# Side-chain changes in a minibinder for YwiB

The starting design is an 85-residue minibinder of four helices, modelled against the strands and loops of YwiB, a beta-barrel protein from Oceanobacillus.

Target sequence: MQQNSEHVNITLKTLIFDLDSGDQETQEQTFTGEWTKKGDIDVLRYKEEVEEAGTIQNMIMIRPERVSIKRTGAIQMNQQFQLGQKTENIYQHMHGNIHMETFVESITFREDTTPRVLDMNYTMKLNGQIERKHQLELQFSTK

Starting design: MTELEKFLEYAKDLIIFMRGELSFGEILDILIEKAEKMEDGKKLEEKLKEAKVEMYKEYKVKDAEVYEKLYEIVKKIVEEVKKEQ

In silico complex, binder last:
């Protein structure tokens, strides 16, 4: 089966909440990249140029109830988001490690709209103490 | 390498690696926690906590370039603490 890729505009919005303090943060980034549909999997690819780190290739795979984010090049990272699942990772550094715990509360992918919209809600707990709710919205559309 | 220089290297690596995965507030909380554990880290910790409050005032709505600004702020704090020692 031949795969077709299309050029897309990507908007990534992240809202982060500390429910105890009421603090919140927002971020919005835009990219251009490629979108490929393979069966029930949507794959987005885009590049980031990061000062002093170089080029980071991003790949986002959207599946039913699961999202994967892979970053390669200047860094190597793979994040897995599985609906209703808790995952743990350790960031290792010679000057200190970080224990990270993610619990995914929801994943919704709307394909019948323009732009197409992925929404994820998950909690992030760091070193067993620092906890915030993350709300991620990724939008993309062909041009 | 001094302890402050190790801290700054750690902060730079953390900000780069966790870009997009952790928010600036989460990164600062980690750095504050690290400063709490340093033998002479009290002034560093205090300045990082002040910076967190100031950044929430400026960036609580949006900012696409927050990670570069975070590194510059942390670097400035480390330099200030170094001069006071």

The binder's first helix lies along the target loop containing H93 and H95 and reaches a hydrophobic patch around target M77, Y91 and I98. The following loop and second helix meet target E25, L126 and R132, while the rest of the binder approaches the target strand running from D23 to Q29. All structures and effects on binding described here are computed, not measured in a laboratory.

## 1. K to G at position 60

Binder K60 sits in a loop and makes a backbone hydrogen bond to target T26. Which is predicted to bind more strongly, the G mutant or the starting design?

The starting design, by a wide margin. G60 only grazes T26, and binder K34 stops resting against target H95. Glycine may leave the loop too flexible to stay beside the strand.

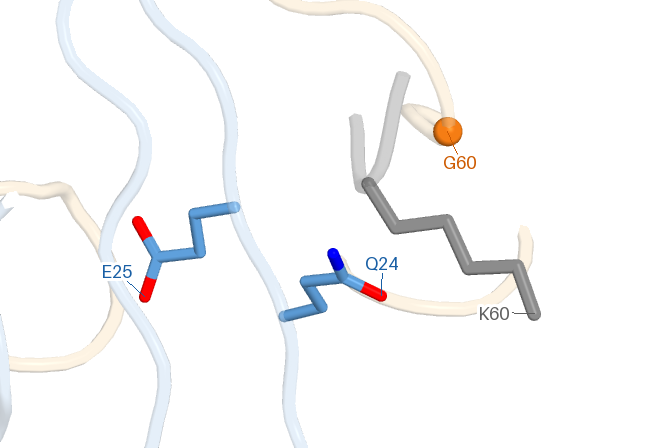
K to G at binder position 60, with the old side chain in gray, the new residue in orange, and target Q24 and E25 in blue. Each close-up shows one of several predicted models, with close polar atoms joined by dashes; some don't hold up in repeat predictions, and the text doesn't count them.

## 2. S to D at position 23

Binder S23, just before the second helix, touches target I16 and hydrogen-bonds to target E25. Does a change to D help or hurt predicted binding?

It hurts badly. The mutant cannot be placed reliably on the target, so its contacts are unknown. A negative charge is plausibly unwelcome between acidic E25 and hydrophobic I16.

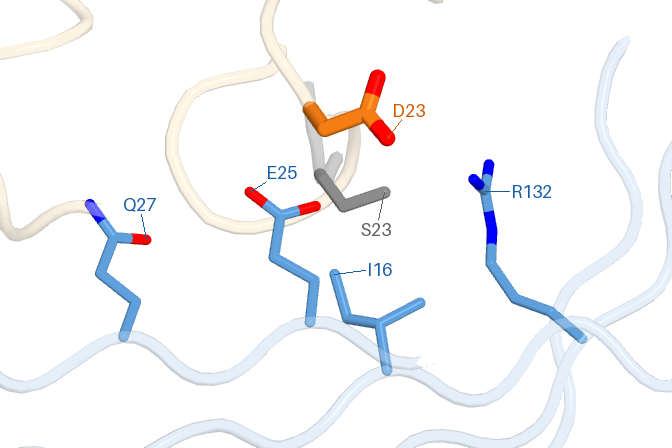
S to D at binder position 23, with target I16, E25, Q27 and R132.

## 3. L to E at position 14

Binder L14, in the first helix, lies against target Y91 and I98. Would E give the target a stronger predicted partner?

No, a far weaker one. E14 still touches I98 and hydrogen-bonds to target H93, but it leaves Y91, and the helix's contacts around target H95 rearrange. The new bond probably cannot repay the cost of putting a charge against a hydrophobic patch.

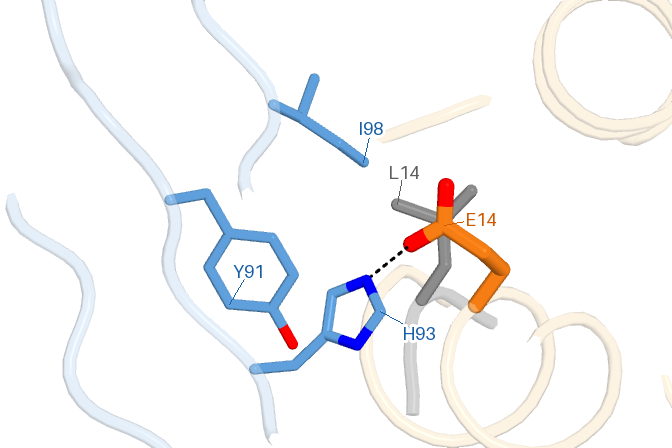
L to E at binder position 14, with target Y91, H93 and I98.

## 4. K to D at position 52

Binder K52, in the third helix, sits near target R132, another positive charge. With D in its place, is predicted binding up, down or flat?

Flat, so the starting design stays. D52 finds no lasting contact with the target, which suggests that the original repulsion costs little and that the shorter side chain is poorly placed for a salt bridge.

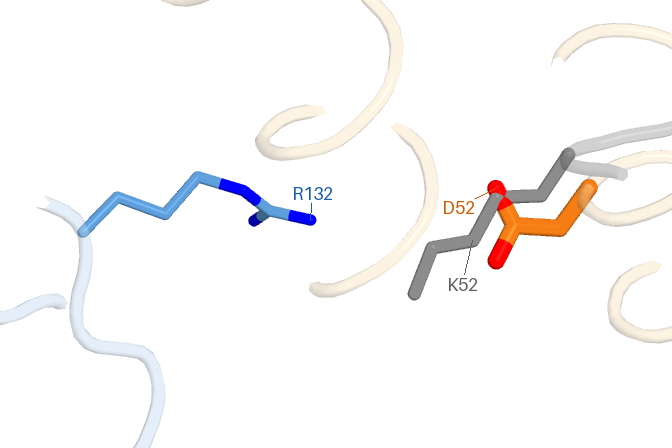
K to D at binder position 52, with target R132.

## 5. Y to E at position 67

Binder Y67, in the fourth helix, leans on target Q27 and hydrogen-bonds to it. Is E an upgrade for predicted binding?

No, it is a large downgrade. E67 has no stable partner on the target, and contacts shift around binder E21 and L22. Glutamate can accept hydrogen bonds, but it seems to lack the reach and broad surface that tyrosine supplies here.

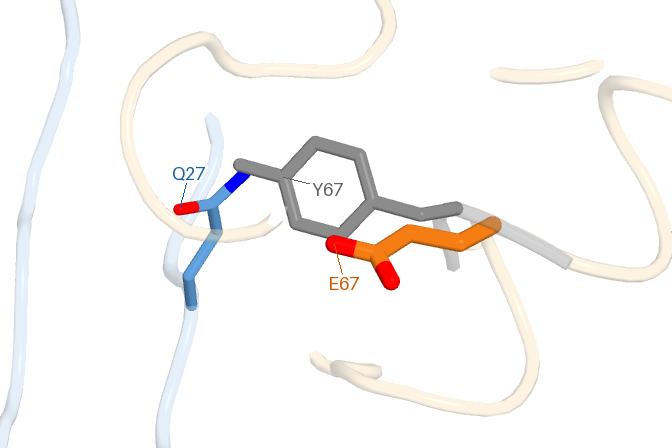
Y to E at binder position 67, with target Q27.

## 6. F to E at position 17

Binder F17, in the first helix, nestles against target I75, M77 and Y91. What would you expect from a change to E?

Expect much weaker binding. No trustworthy arrangement of the complex emerges. The likely cause is that a charged group, which favors water, replaces a ring that covers hydrophobic side chains.

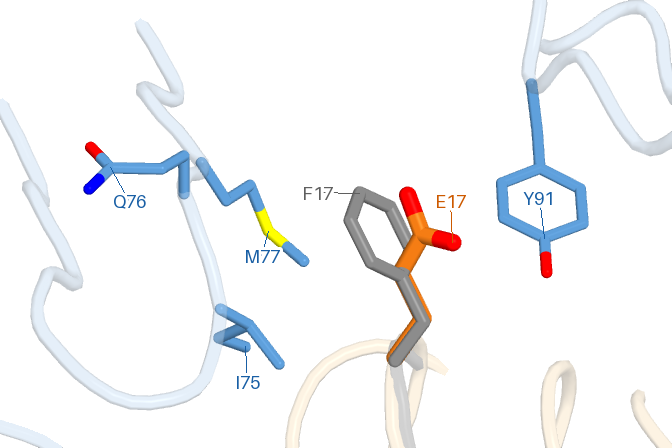
F to E at binder position 17, laid onto the earlier design's pose, with target I75, Q76, M77 and Y91.

## 7. F to H at position 24

Binder F24 opens the second helix, touching target E25 and making a backbone hydrogen bond with it. Which should bind more strongly, the H mutant or the best design so far?

The best design so far is predicted to bind more strongly. H24 still touches and hydrogen-bonds to E25, while binder Y67 loses its packing against target Q27. The larger, less polar phenyl ring may support this corner better, though the contacts leave the reason uncertain.

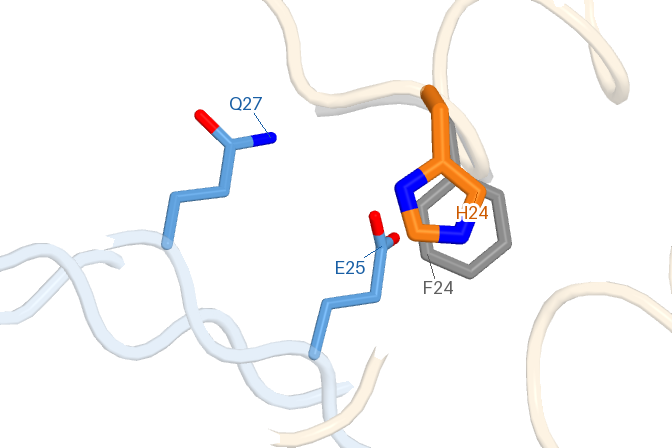
F to H at binder position 24, with target E25 and Q27.

## 8. I to V at position 30

Binder I30, in the second helix, contacts target I98 and L126. Does V help or hurt predicted binding?

It helps, and V30 is carried forward. Valine keeps I98 but gives up L126, and other contacts disappear too, including the bond from binder K60 to target T26. These losses do not explain the gain. Perhaps the smaller side chain lets the helix settle more comfortably.

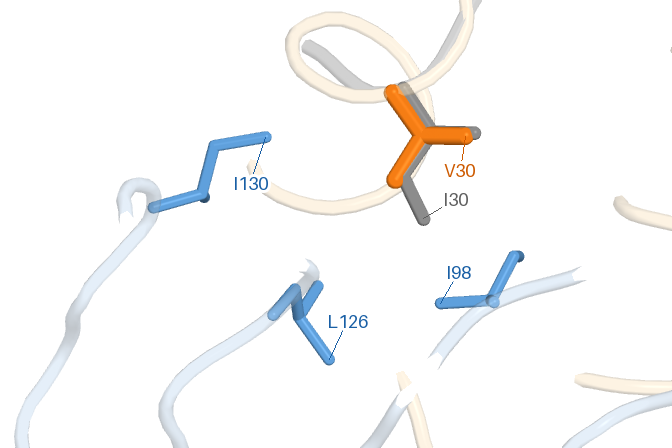
I to V at binder position 30, with target I98, L126 and I130.

## 9. M to Y at position 18

In the best design so far, binder M18 ends the first helix against target M77, Y91 and M100. Would Y give the target a stronger predicted partner?

No, a weaker one. Y18 touches the same residues, so the contacts offer no clear explanation. A rigid ring with a polar tip may fit this patch less easily than a nonaromatic hydrophobic chain.

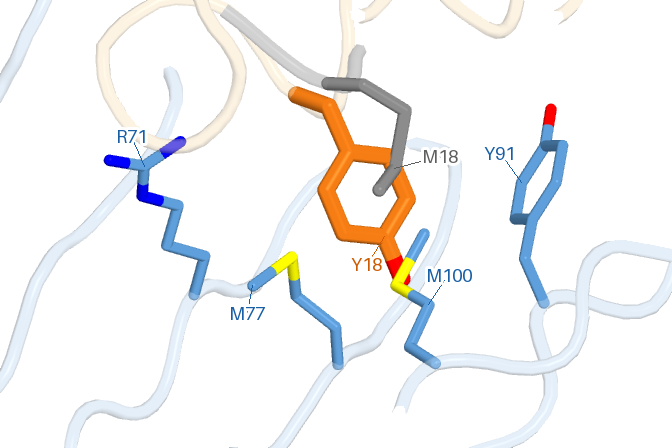
M to Y at binder position 18, with target R71, M77, Y91 and M100.

## 10. K to V at position 62

Binder K62, in the loop before the fourth helix, touches target T26 and Q27 and makes a backbone hydrogen bond to T26. With V here, is predicted binding up, down or flat?

Up, and V62 joins V30. It pairs backbone to backbone with target T26 and E28 and touches target E25 and Q27. Binder K60 also pairs with T26, and binder V61 settles against the same strand, although several hydrogen bonds to target E25 are lost. Valine favors an extended backbone, which probably helps the loop line up like an extra strand.

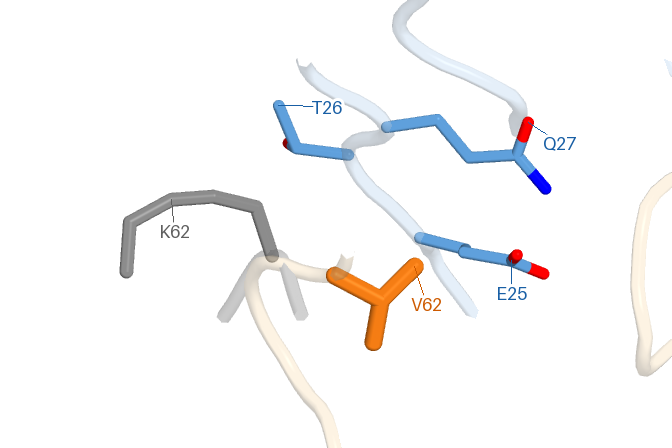
K to V at binder position 62, with target E25, T26 and Q27.

## 11. S to G at position 23

Binder S23 now touches target I16 but no longer hydrogen-bonds to target E25. Is G an upgrade over the best design so far?

Yes, it is a predicted upgrade, and G23 is kept alongside V30 and V62. Glycine only brushes target I16, E25 and Q27, while binder K34 regains its packing against target H95. This turn may benefit from extra room or backbone freedom, which would also fit the poor result with the larger, charged D.

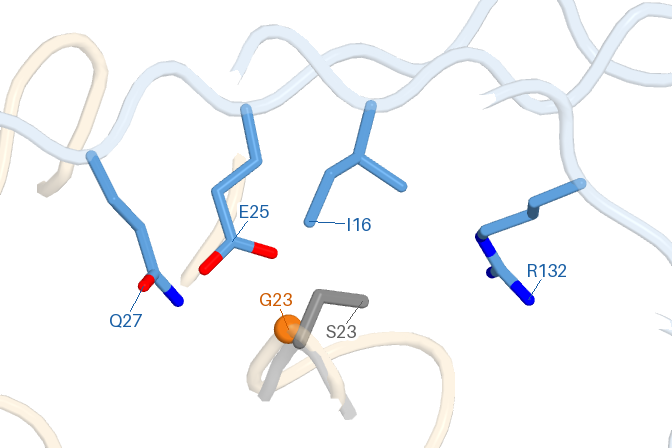
S to G at binder position 23, with target I16, E25, Q27 and R132.

## 12. D to Y at position 29

Binder D29, in the second helix, touches target I130 and forms a salt bridge with target R132, though it also lies near negatively charged target D18. What would you expect from Y?

Expect far weaker binding. Y29 keeps I130 but loses the salt bridge, which probably matters more than any relief from repulsion. The ring's bulk may add to the cost. Elsewhere, binder F17 shifts from target Q76 and M77 toward target A53 and A74.

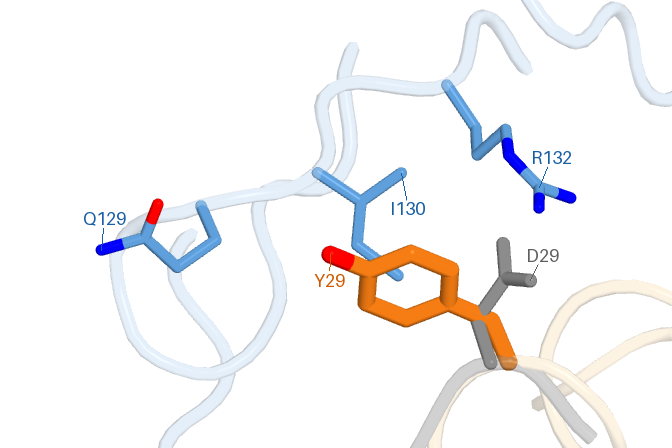
D to Y at binder position 29, with target Q129, I130 and R132.

## 13. M to L at position 18

Binder M18 now rests on target Y91 and M100. Which is predicted to bind more strongly, the L mutant or the best design so far?

Neither: they look equivalent, and M18 stays. L18 keeps Y91 and loses M100. A medium-sized hydrophobic chain seems sufficient where tyrosine fares worse. Binder F17 shifts just as in mutant 12, so that movement alone is unlikely to explain the loss there.

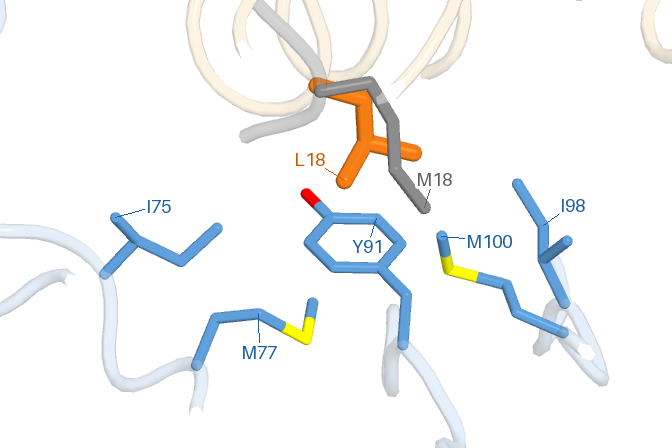
M to L at binder position 18, with target I75, M77, Y91, I98 and M100.

## 14. E to M at position 26

Binder E26, in the second helix, lies against target R132 and H134 and hydrogen-bonds to the histidine. Does M help or hurt predicted binding?

Neither, so E26 stays. M26 gives up H134, keeps R132 and adds target L126 and I130. The new hydrophobic contact plausibly makes up for the lost hydrogen bond.

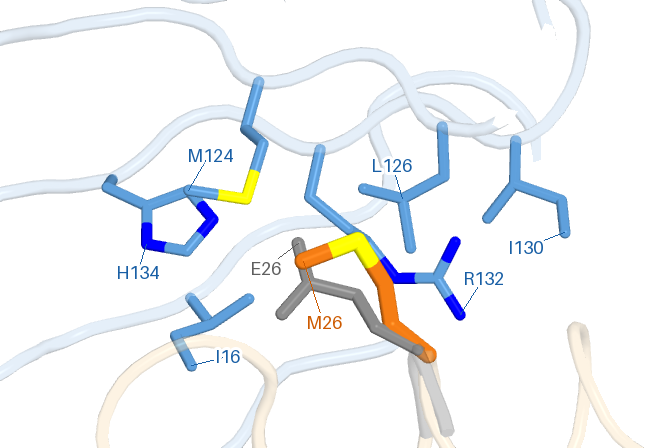
E to M at binder position 26, with target I16, M124, L126, I130, R132 and H134.

## 15. K to D at position 52, with G23, V30 and V62

Binder K52 still sits near the positive charge of target R132. In this setting, would D give the target a stronger predicted partner?

No, a weaker one. D52 now lies near target D23, trading one pair of like charges for another. That encounter is absent in mutant 4, which may be why the same change is neutral there and costly here.

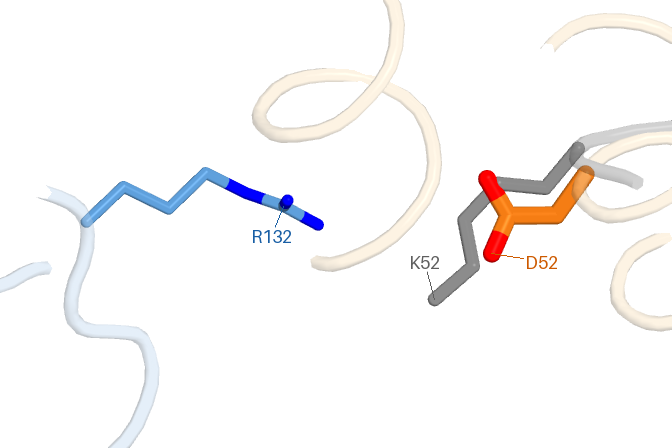
K to D at binder position 52, with target R132.

## 16. E to V at position 26

Binder E26 retains its contact with target R132 and its hydrogen bond to target H134. With V instead, is predicted binding up, down or flat?

Down. V26 touches target L126 and R132, but it loses H134 without reaching target I130 as methionine does. Valine is probably too short to compensate, and its branched shape may suit this part of the helix less well.

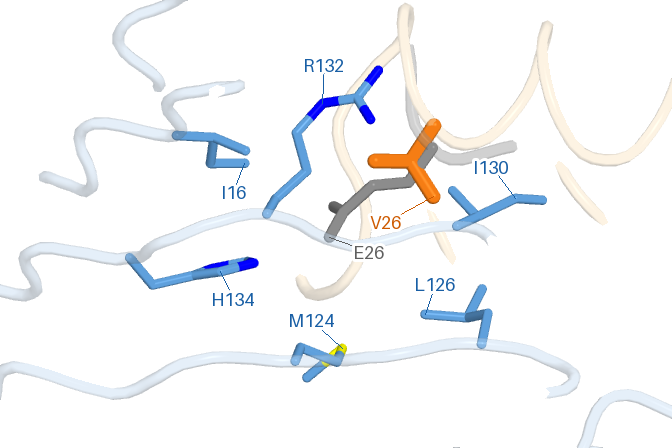
E to V at binder position 26, with target I16, M124, L126, I130, R132 and H134.

## The resulting design and what YwiB favors

The best design overall carries S to G at position 23, I to V at position 30 and K to V at position 62. It is predicted to bind far better than the starting design, and its interface is modelled with confidence.

Final design: MTELEKFLEYAKDLIIFMRGELGFGEILDVLIEKAEKMEDGKKLEEKLKEAKVEMYKEYKVVDAEVYEKLYEIVKKIVEEVKKEQ

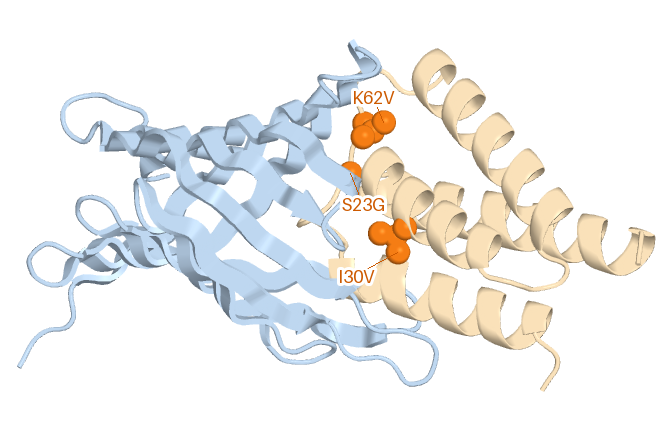
The whole final complex, with the target in pale blue, the binder in pale orange and the side chains that differ from the start as orange spheres.

The predictions favor a hydrophobic face on the binder's first helix, with L14, F17 and either M or L at position 18 covering the patch around target Y91. On the second helix they favor F at position 24, a long side chain such as E or M at 26, D at 29 to pair with target R132, and the compact V at 30. Glycine is the best residue tried at position 23, just before that helix. Along the target strand from T26 to E28, they favor a binder loop that pairs through its backbone, with K60 and V62, followed by binder Y67 reaching target Q27.

The predictions argue most strongly against acidic residues at binder positions 14, 17, 23 and 67, glycine at 60 and tyrosine at 29. They also disfavor tyrosine at 18, histidine at 24, valine at 26 and, once the retained changes are in place, aspartate at 52.